Designing an antibody Fv against the TipAS antibiotic-recognition domain

The binder covers a mostly helical face of the target, a TipAS antibiotic-recognition domain-containing protein, where exposed hydrophobic side chains lie among acidic and polar ones. All structures and binding effects described here come from prediction, not from the bench.

Target: MNFKQTYFSIWQDIWNLHKKYAFISKDDIPQWENLTMEANRIHDKYADSFGAKFAEALLFAVTAEIDRKAK

Starting Fv: VH: EVQLVESGGGLVQPGGSLRLSCAASGFINDNYYIHWVRQAPGKGLEWVASIYLEDGSTSYADSVKGRFTISADTSKNTAYLQMNSLRAEDTAVYYCARSRRQLTPRGRRRGPNGFDYWGQGTLVTVSS VL: DIQMTQSPSSLSASVGDRVTITCRASQSIGIFFAWYQQKPGKAPKLLIYSARLRQSGVPSRFSGSRSGTDFTLTISSLQPEDFATYYCQQYYSERLTFGQGTKVEIK

A model of the two together, with the target as the first chain:
Amino acid sequence: MNFKQTYFSIWQDIWNLHKKYAFISKDDIPQWENLTMEANRIHDKYADSFGAKFAEALLFAVTAEIDRKAK
Amino acid sequence: EVQLVESGGGLVQPGGSLRLSCAASGFINDNYYIHWVRQAPGKGLEWVASIYLEDGSTSYADSVKGRFTISADTSKNTAYLQMNSLRAEDTAVYYCARSRRQLTPRGRRRGPNGFDYWGQGTLVTVSS
Amino acid sequence: DIQMTQSPSSLSASVGDRVTITCRASQSIGIFFAWYQQKPGKAPKLLIYSARLRQSGVPSRFSGSRSGTDFTLTISSLQPEDFATYYCQQYYSERLTFGQGTKVEIK
Repeated sequence: MNFKQTYFSIWQDIWNLHKKYAFISKDDIPQWENLTMEANRIHDKYADSFGAKFAEALLFAVTAEIDRKAK
Repeated sequence: EVQLVESGGGLVQPGGSLRLSCAASGFINDNYYIHWVRQAPGKGLEWVASIYLEDGSTSYADSVKGRFTISADTSKNTAYLQMNSLRAEDTAVYYCARSRRQLTPRGRRRGPNGFDYWGQGTLVTVSS
Repeated sequence: DIQMTQSPSSLSASVGDRVTITCRASQSIGIFFAWYQQKPGKAPKLLIYSARLRQSGVPSRFSGSRSGTDFTLTISSLQPEDFATYYCQQYYSERLTFGQGTKVEIK
């Protein structure tokens, strides 16, 4: 996967994660475990690319926003 | 492709010292852990030490604390295990392994994940 | 330290059998848990991480599950290459621990 494809793919994965968990309840433990699992799957997908730190930074930002907005 | 290669094992007397190396290749960045895990003959796996390459933070099993030191040279993607005051019970195959930093949605940014790559192991024998 | 207790210590099974191995954590560790396979003379190989996620290249007959502090590795139809020792591991705390191992042998 080339430079542009990698970064675009990261943005797509981040958006899909955000969208899926946008309305998560603060107390829904199973859903928070699923979010953690999927975030780590995305993190691992890019782990050996030069986009790895970028994907990680976006994952932290989006999971923090999801947590901030949760009931 | 990620590869880990251990070296530096051998025969040493009790009370002696030995330095193990873990040469990593195929790593693009420094946001991962290197771990040492040992396995005594016929026994299970025992975690020994970990280092996070980005900031150099370390952790140790109680059985080796004060005697073993893990370190890294990030410019060479190499981790080391300095083993001092060796005892017979330190006899084992020593593996190095890699893991990613785990992600925790509720603000935690640190901790290893599963160990996705392992070296072949290097034997350390501590015997009189 | 968090203790990881595997059950059983060993088992004998035939090709095609469904095999279940369990691991209990001495305290809550969430999903910060992995399963490894080790064949004689070889390094361990990661099978399952985050309690349920299969590592890339691991056959679909391997699955992981969790109930509270009880974790289960299931092999749905045992193959000849699956005879090995299996280890569980927690990576919740800074001090990592493995289970004692479960040896799966040919009946």

Numbering runs sequentially along each chain rather than following an antibody scheme. At the start, CDR-H3 of VH stretches across the target from Asp48, past Leu59 and Phe60, to Trp32, while VL lies along the helix bearing the target's Glu33, Met37 and Asp44.

The first trial, VH L103F + VL R52T, leaves predicted binding about the same. In CDR-H3, Phe103 keeps leucine's contacts with the target's Asn40, His43, Leu59 and Phe60 and adds Ala39. In CDR-L2, Thr52 gives up arginine's hydrogen bond to target Asn34 and only grazes Met37. The effects may be small or may cancel, and the starting Fv remains the working design.

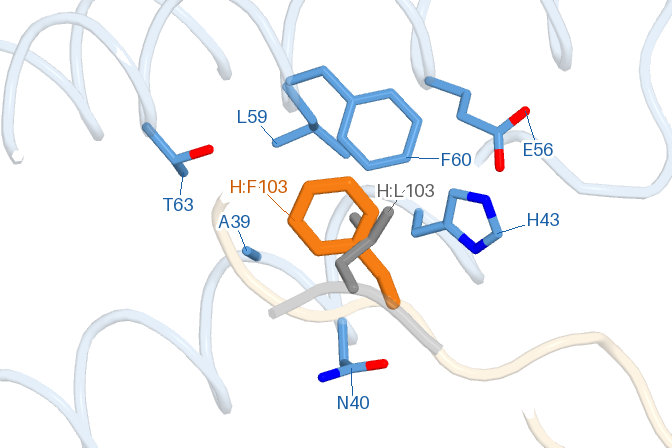
VH L103F, with the old side chain gray, the new one orange and target residues, including His43, Leu59 and Phe60, blue. The close-ups each come from a single predicted structure, whose polar contacts are dashed; the discussion ignores those that don't recur across predictions.

With VH L103I + G107L, predicted binding is stronger, and both are carried forward. Ile103 also reaches target Ala39 and retains the backbone hydrogen bond to Asn40, while neither glycine nor leucine at VH 107 makes a lasting contact. Isoleucine may fit the hydrophobic patch better, or leucine may restrain the loop; the pair cannot be separated.

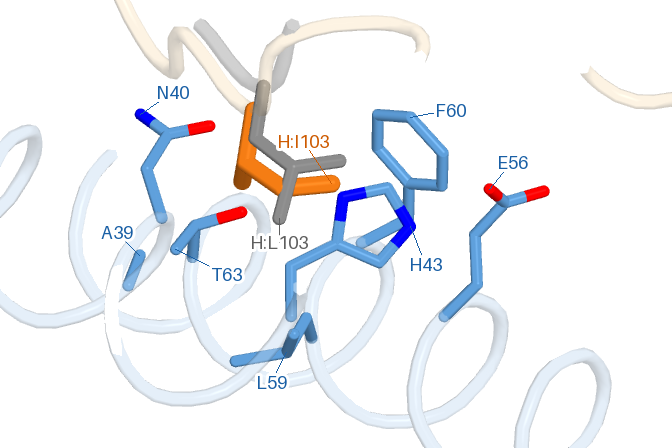
VH L103I beside the target's Ala39, His43, Leu59 and Phe60.

VH Y32S makes no real difference to predicted binding and is not kept. Serine in CDR-H1 loses tyrosine's hydrogen bond to the backbone of target Ala47, so that bond appears dispensable.

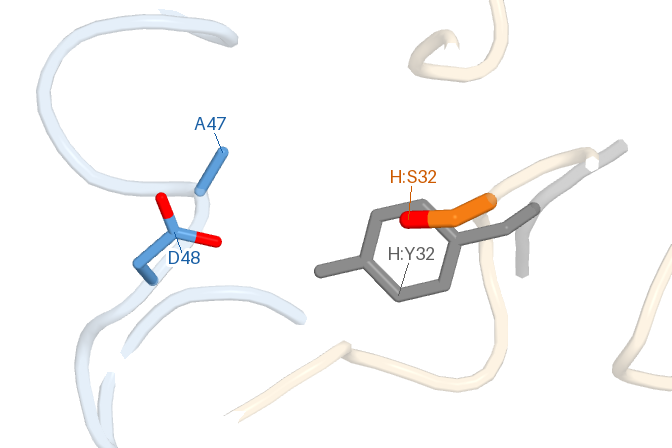
VH Y32S near the target's Ala47 and Asp48.

VH I103Q makes predicted binding much weaker. The complex can no longer be modelled reliably, so there are no new contacts to read. A polar amide is probably a poor replacement for isoleucine against the target's Leu59 and Phe60.

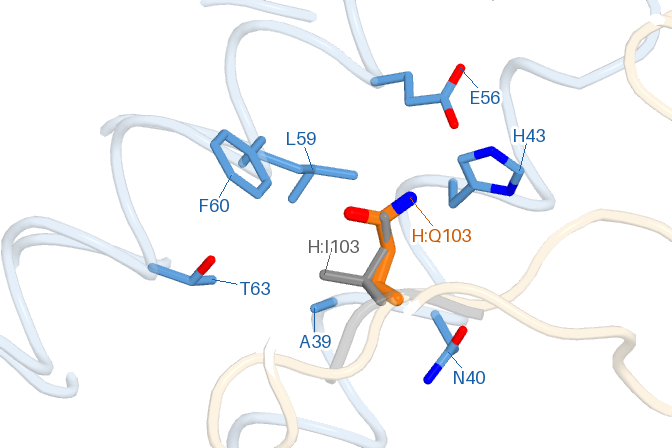
VH I103Q with the target's Asn40, His43, Leu59 and Phe60.

Predicted binding is also much weaker with VH R101Y + I103T, again without a trustworthy placement. Arg101 had lain against target Phe60 and made a backbone hydrogen bond to His43. Threonine is branched like isoleucine but smaller and polar, which may leave the patch poorly covered, though either substitution could be responsible.

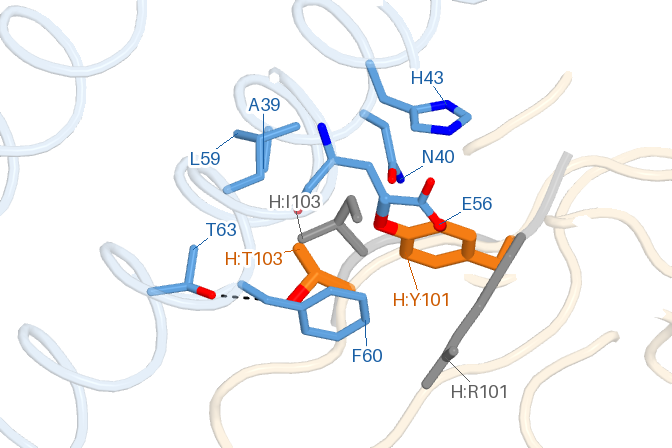
VH R101Y + I103T near the target's His43, Glu56, Leu59 and Phe60.

VL Q55R gives stronger predicted binding and joins the working design. Neither residue at this CDR-L2 position engages the target, and a salt bridge from VH Asp30 to target Lys53 disappears, so the contacts do not explain the gain.

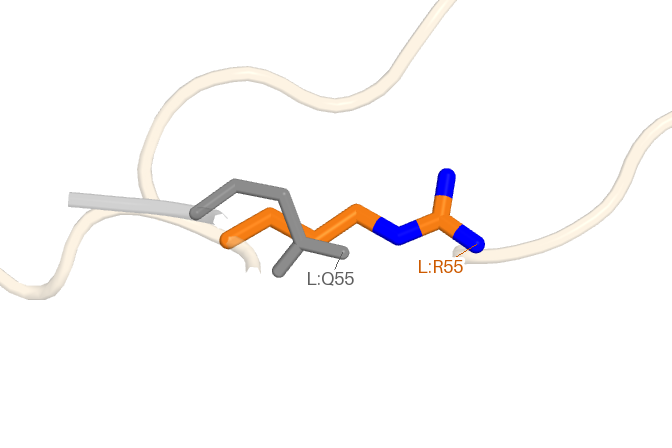
VL Q55R, with no target residue close enough to draw.

For VH I103F + R106I, predicted binding is much weaker. Phe103 stays on the hydrophobic patch but loses the backbone hydrogen bond to target Asn40. At the loop tip, Ile106 still touches target Trp32 and Asp67 but cannot reproduce arginine's salt bridge and hydrogen bond to Asp67. Since Phe103 was tolerated earlier, in a different setting, suspicion leans toward the loss of Arg106.

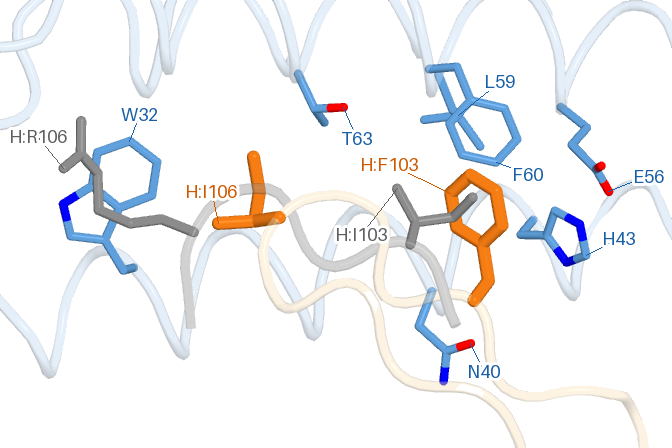
VH I103F + R106I with the target's Trp32, Asn40, Phe60 and Asp67's helix neighbour Thr63.

VL I31K + L53M leaves predicted binding essentially level. Lys31 in CDR-L1 retains target Glu33 but loses Thr36 and Met37, and Met53 in CDR-L2 lets go of Met37 and Arg41. The Fv settles differently, and new VH bonds to target Asp48 and Lys53 may compensate. Neither substitution is kept.

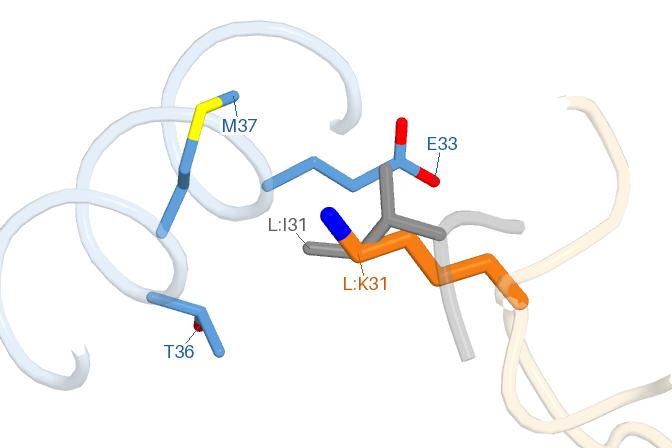
VL I31K beside the target's Glu33, Thr36 and Met37.

VH I103Q, now tried with VL Arg55 present, makes predicted binding much weaker. This time the contacts are readable: glutamine keeps the backbone bond to target Asn40 but loses Phe60. That supports a need for a hydrophobic side chain, which the backbone bond alone does not seem to replace.

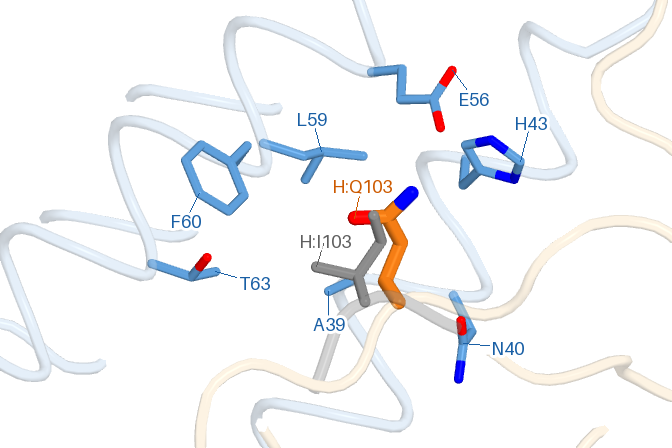
VH I103Q facing the target's Ala39, Asn40, Leu59 and Phe60.

Predicted binding hardly moves with VH R100Q + VL R52V, and the working design stands. Gln100 in CDR-H3 still hydrogen-bonds to target His43 but lacks arginine's salt bridge to Glu56, and Val52 largely withdraws from target Met37. Neither arginine looks essential, although a new bond from VH Tyr117 to target Asp48 may offset the losses.

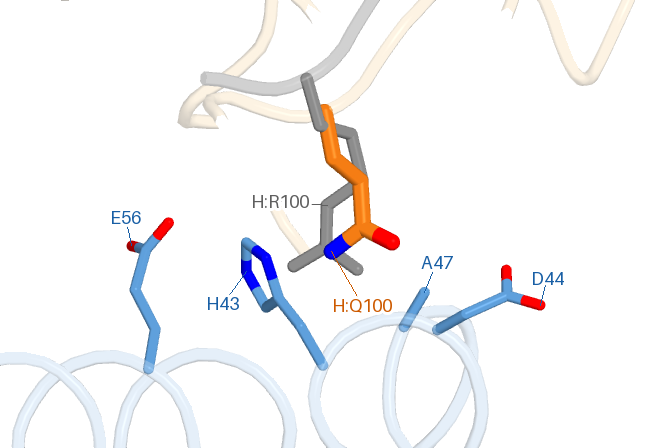
VH R100Q among the target's His43, Asp44, Ala47 and Glu56.

VH R106L + VL F32L yields weaker predicted binding. Leu106 touches target Trp32 and Glu33 but abandons Lys26 and Asp67, while the CDR-L1 substitution removes only a glancing contact with target Thr36. This again suggests that arginine's reach and charge matter, though it is not replaced alone.

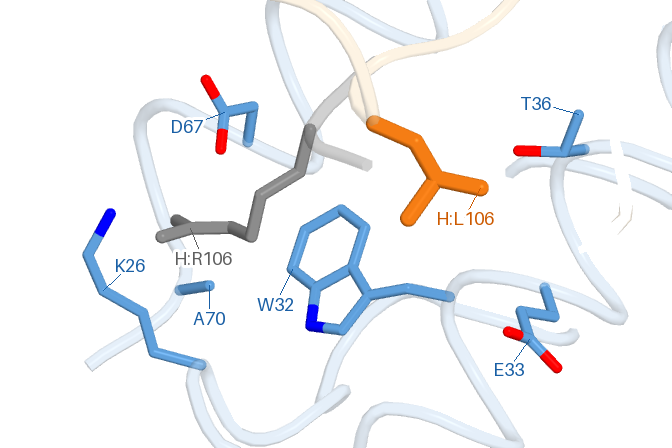
VH R106L near the target's Lys26, Trp32, Glu33 and Asp67.

With VH R101L + VL Y49L, predicted binding is much weaker. Leu101 preserves the contact with target Phe60, but Leu49 in the framework loses tyrosine's hydrogen bond and contact with target Asp44. Both substitutions remove polar groups near acidic target residues, and either may carry the cost.

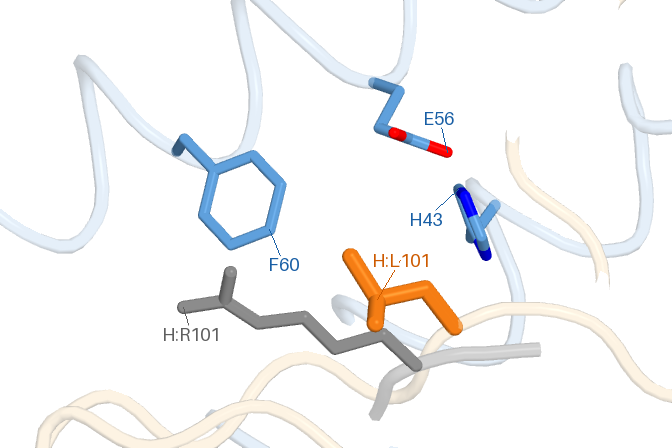
VH R101L beside the target's His43, Glu56 and Phe60.

VL Y49N alone leaves predicted binding about unchanged and is not adopted. Asparagine only brushes target Asp44, while CDR-H1 gains contacts with target Ser49 and Lys53. The tyrosine's hydrogen bond thus seems expendable, which points toward VH Arg101 in the previous trial, although leucine may suit this polar site less than asparagine does.

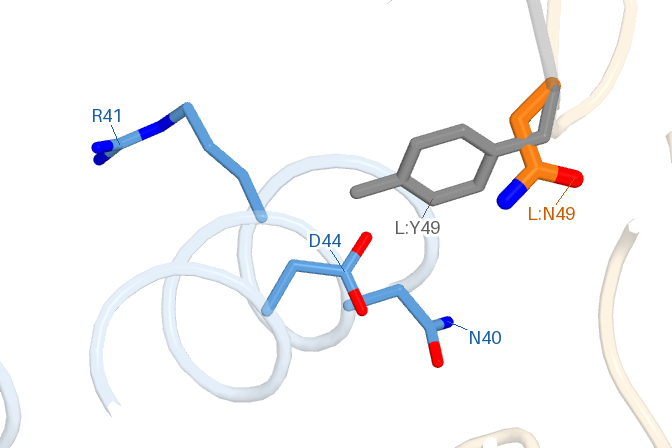
VL Y49N near the target's Asn40, Arg41 and Asp44.

VH P105T + VL G30S makes predicted binding much stronger, and both enter the working design. Thr105 in CDR-H3 trades proline's contacts with target Trp32 and Leu35 for a hydrogen bond to Thr36, while still touching Thr63. Ser30 in CDR-L1 hydrogen-bonds to target Glu33, which glycine scarcely reached. VH Thr104 now engages target Phe60 and Thr63, and VH Leu107 meets Thr36. The added hydroxyls and a reseated loop plausibly share the benefit.

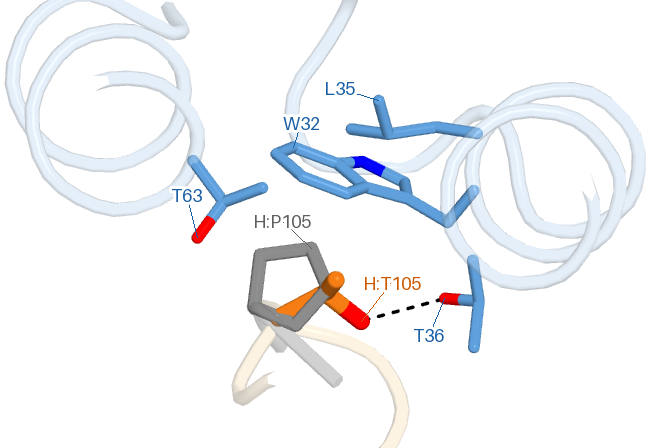
VH P105T with the target's Trp32, Leu35, Thr36 and Thr63.

Predicted binding is weaker with VL Y49V + S50Q, so neither is kept. Val49 loses target Asp44. Gln50 in CDR-L2 keeps serine's contact with target Met37 and adds a hydrogen bond to Asn40, but VH Asn113 loses its own bond to Asn40. Glutamine may simply displace an existing partner, leaving the loss at Asp44 unrepaid.

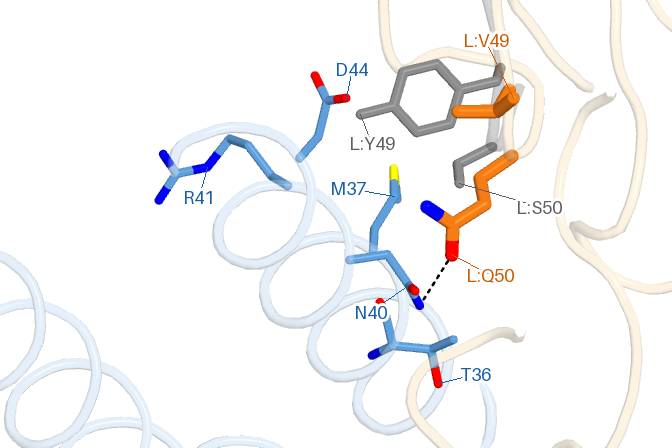
VL Y49V + S50Q along the target's Met37, Asn40, Arg41 and Asp44.

The best design overall carries VH L103I + P105T + G107L and VL G30S + Q55R. Its interface is modelled with confidence, and its predicted binding is much stronger than that of the starting Fv.

Final Fv: VH: EVQLVESGGGLVQPGGSLRLSCAASGFINDNYYIHWVRQAPGKGLEWVASIYLEDGSTSYADSVKGRFTISADTSKNTAYLQMNSLRAEDTAVYYCARSRRQITTRLRRRGPNGFDYWGQGTLVTVSS VL: DIQMTQSPSSLSASVGDRVTITCRASQSISIFFAWYQQKPGKAPKLLIYSARLRRSGVPSRFSGSRSGTDFTLTISSLQPEDFATYYCQQYYSERLTFGQGTKVEIK

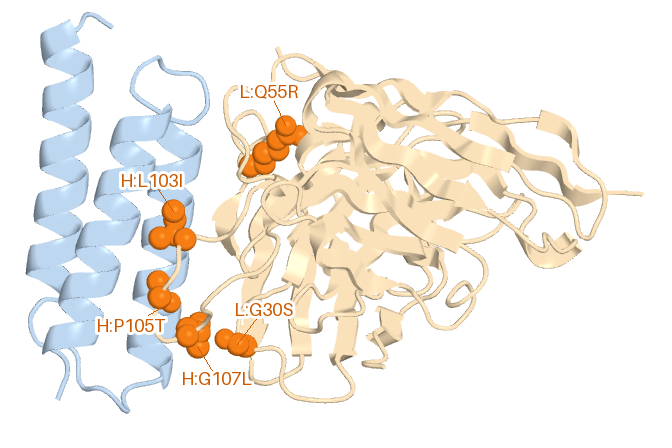
The final complex, with the target pale blue, the binder pale orange and side chains that differ from the start as orange spheres.

The predictions favor an interface carried by CDR-H3. VH 103 needs a hydrophobic side chain, isoleucine in the best design, against the target's Ala39, His43, Leu59 and Phe60. Small hydroxyl-bearing residues at VH 105 and VL 30 are favored as a pair, bonding to target Thr36 and Glu33. Arginine is worth keeping at VH 106, facing target Asp67, and at VH 101, beside Phe60, though both were replaced only alongside other substitutions. Arginine at VL 55 helps without an evident contact. VH 32 and 100 and VL 31, 52 and 53 appear more forgiving. The clearest thing to avoid is a polar residue at VH 103, followed more tentatively by aliphatic replacements for the arginines at VH 101 and 106 or for VL Tyr49.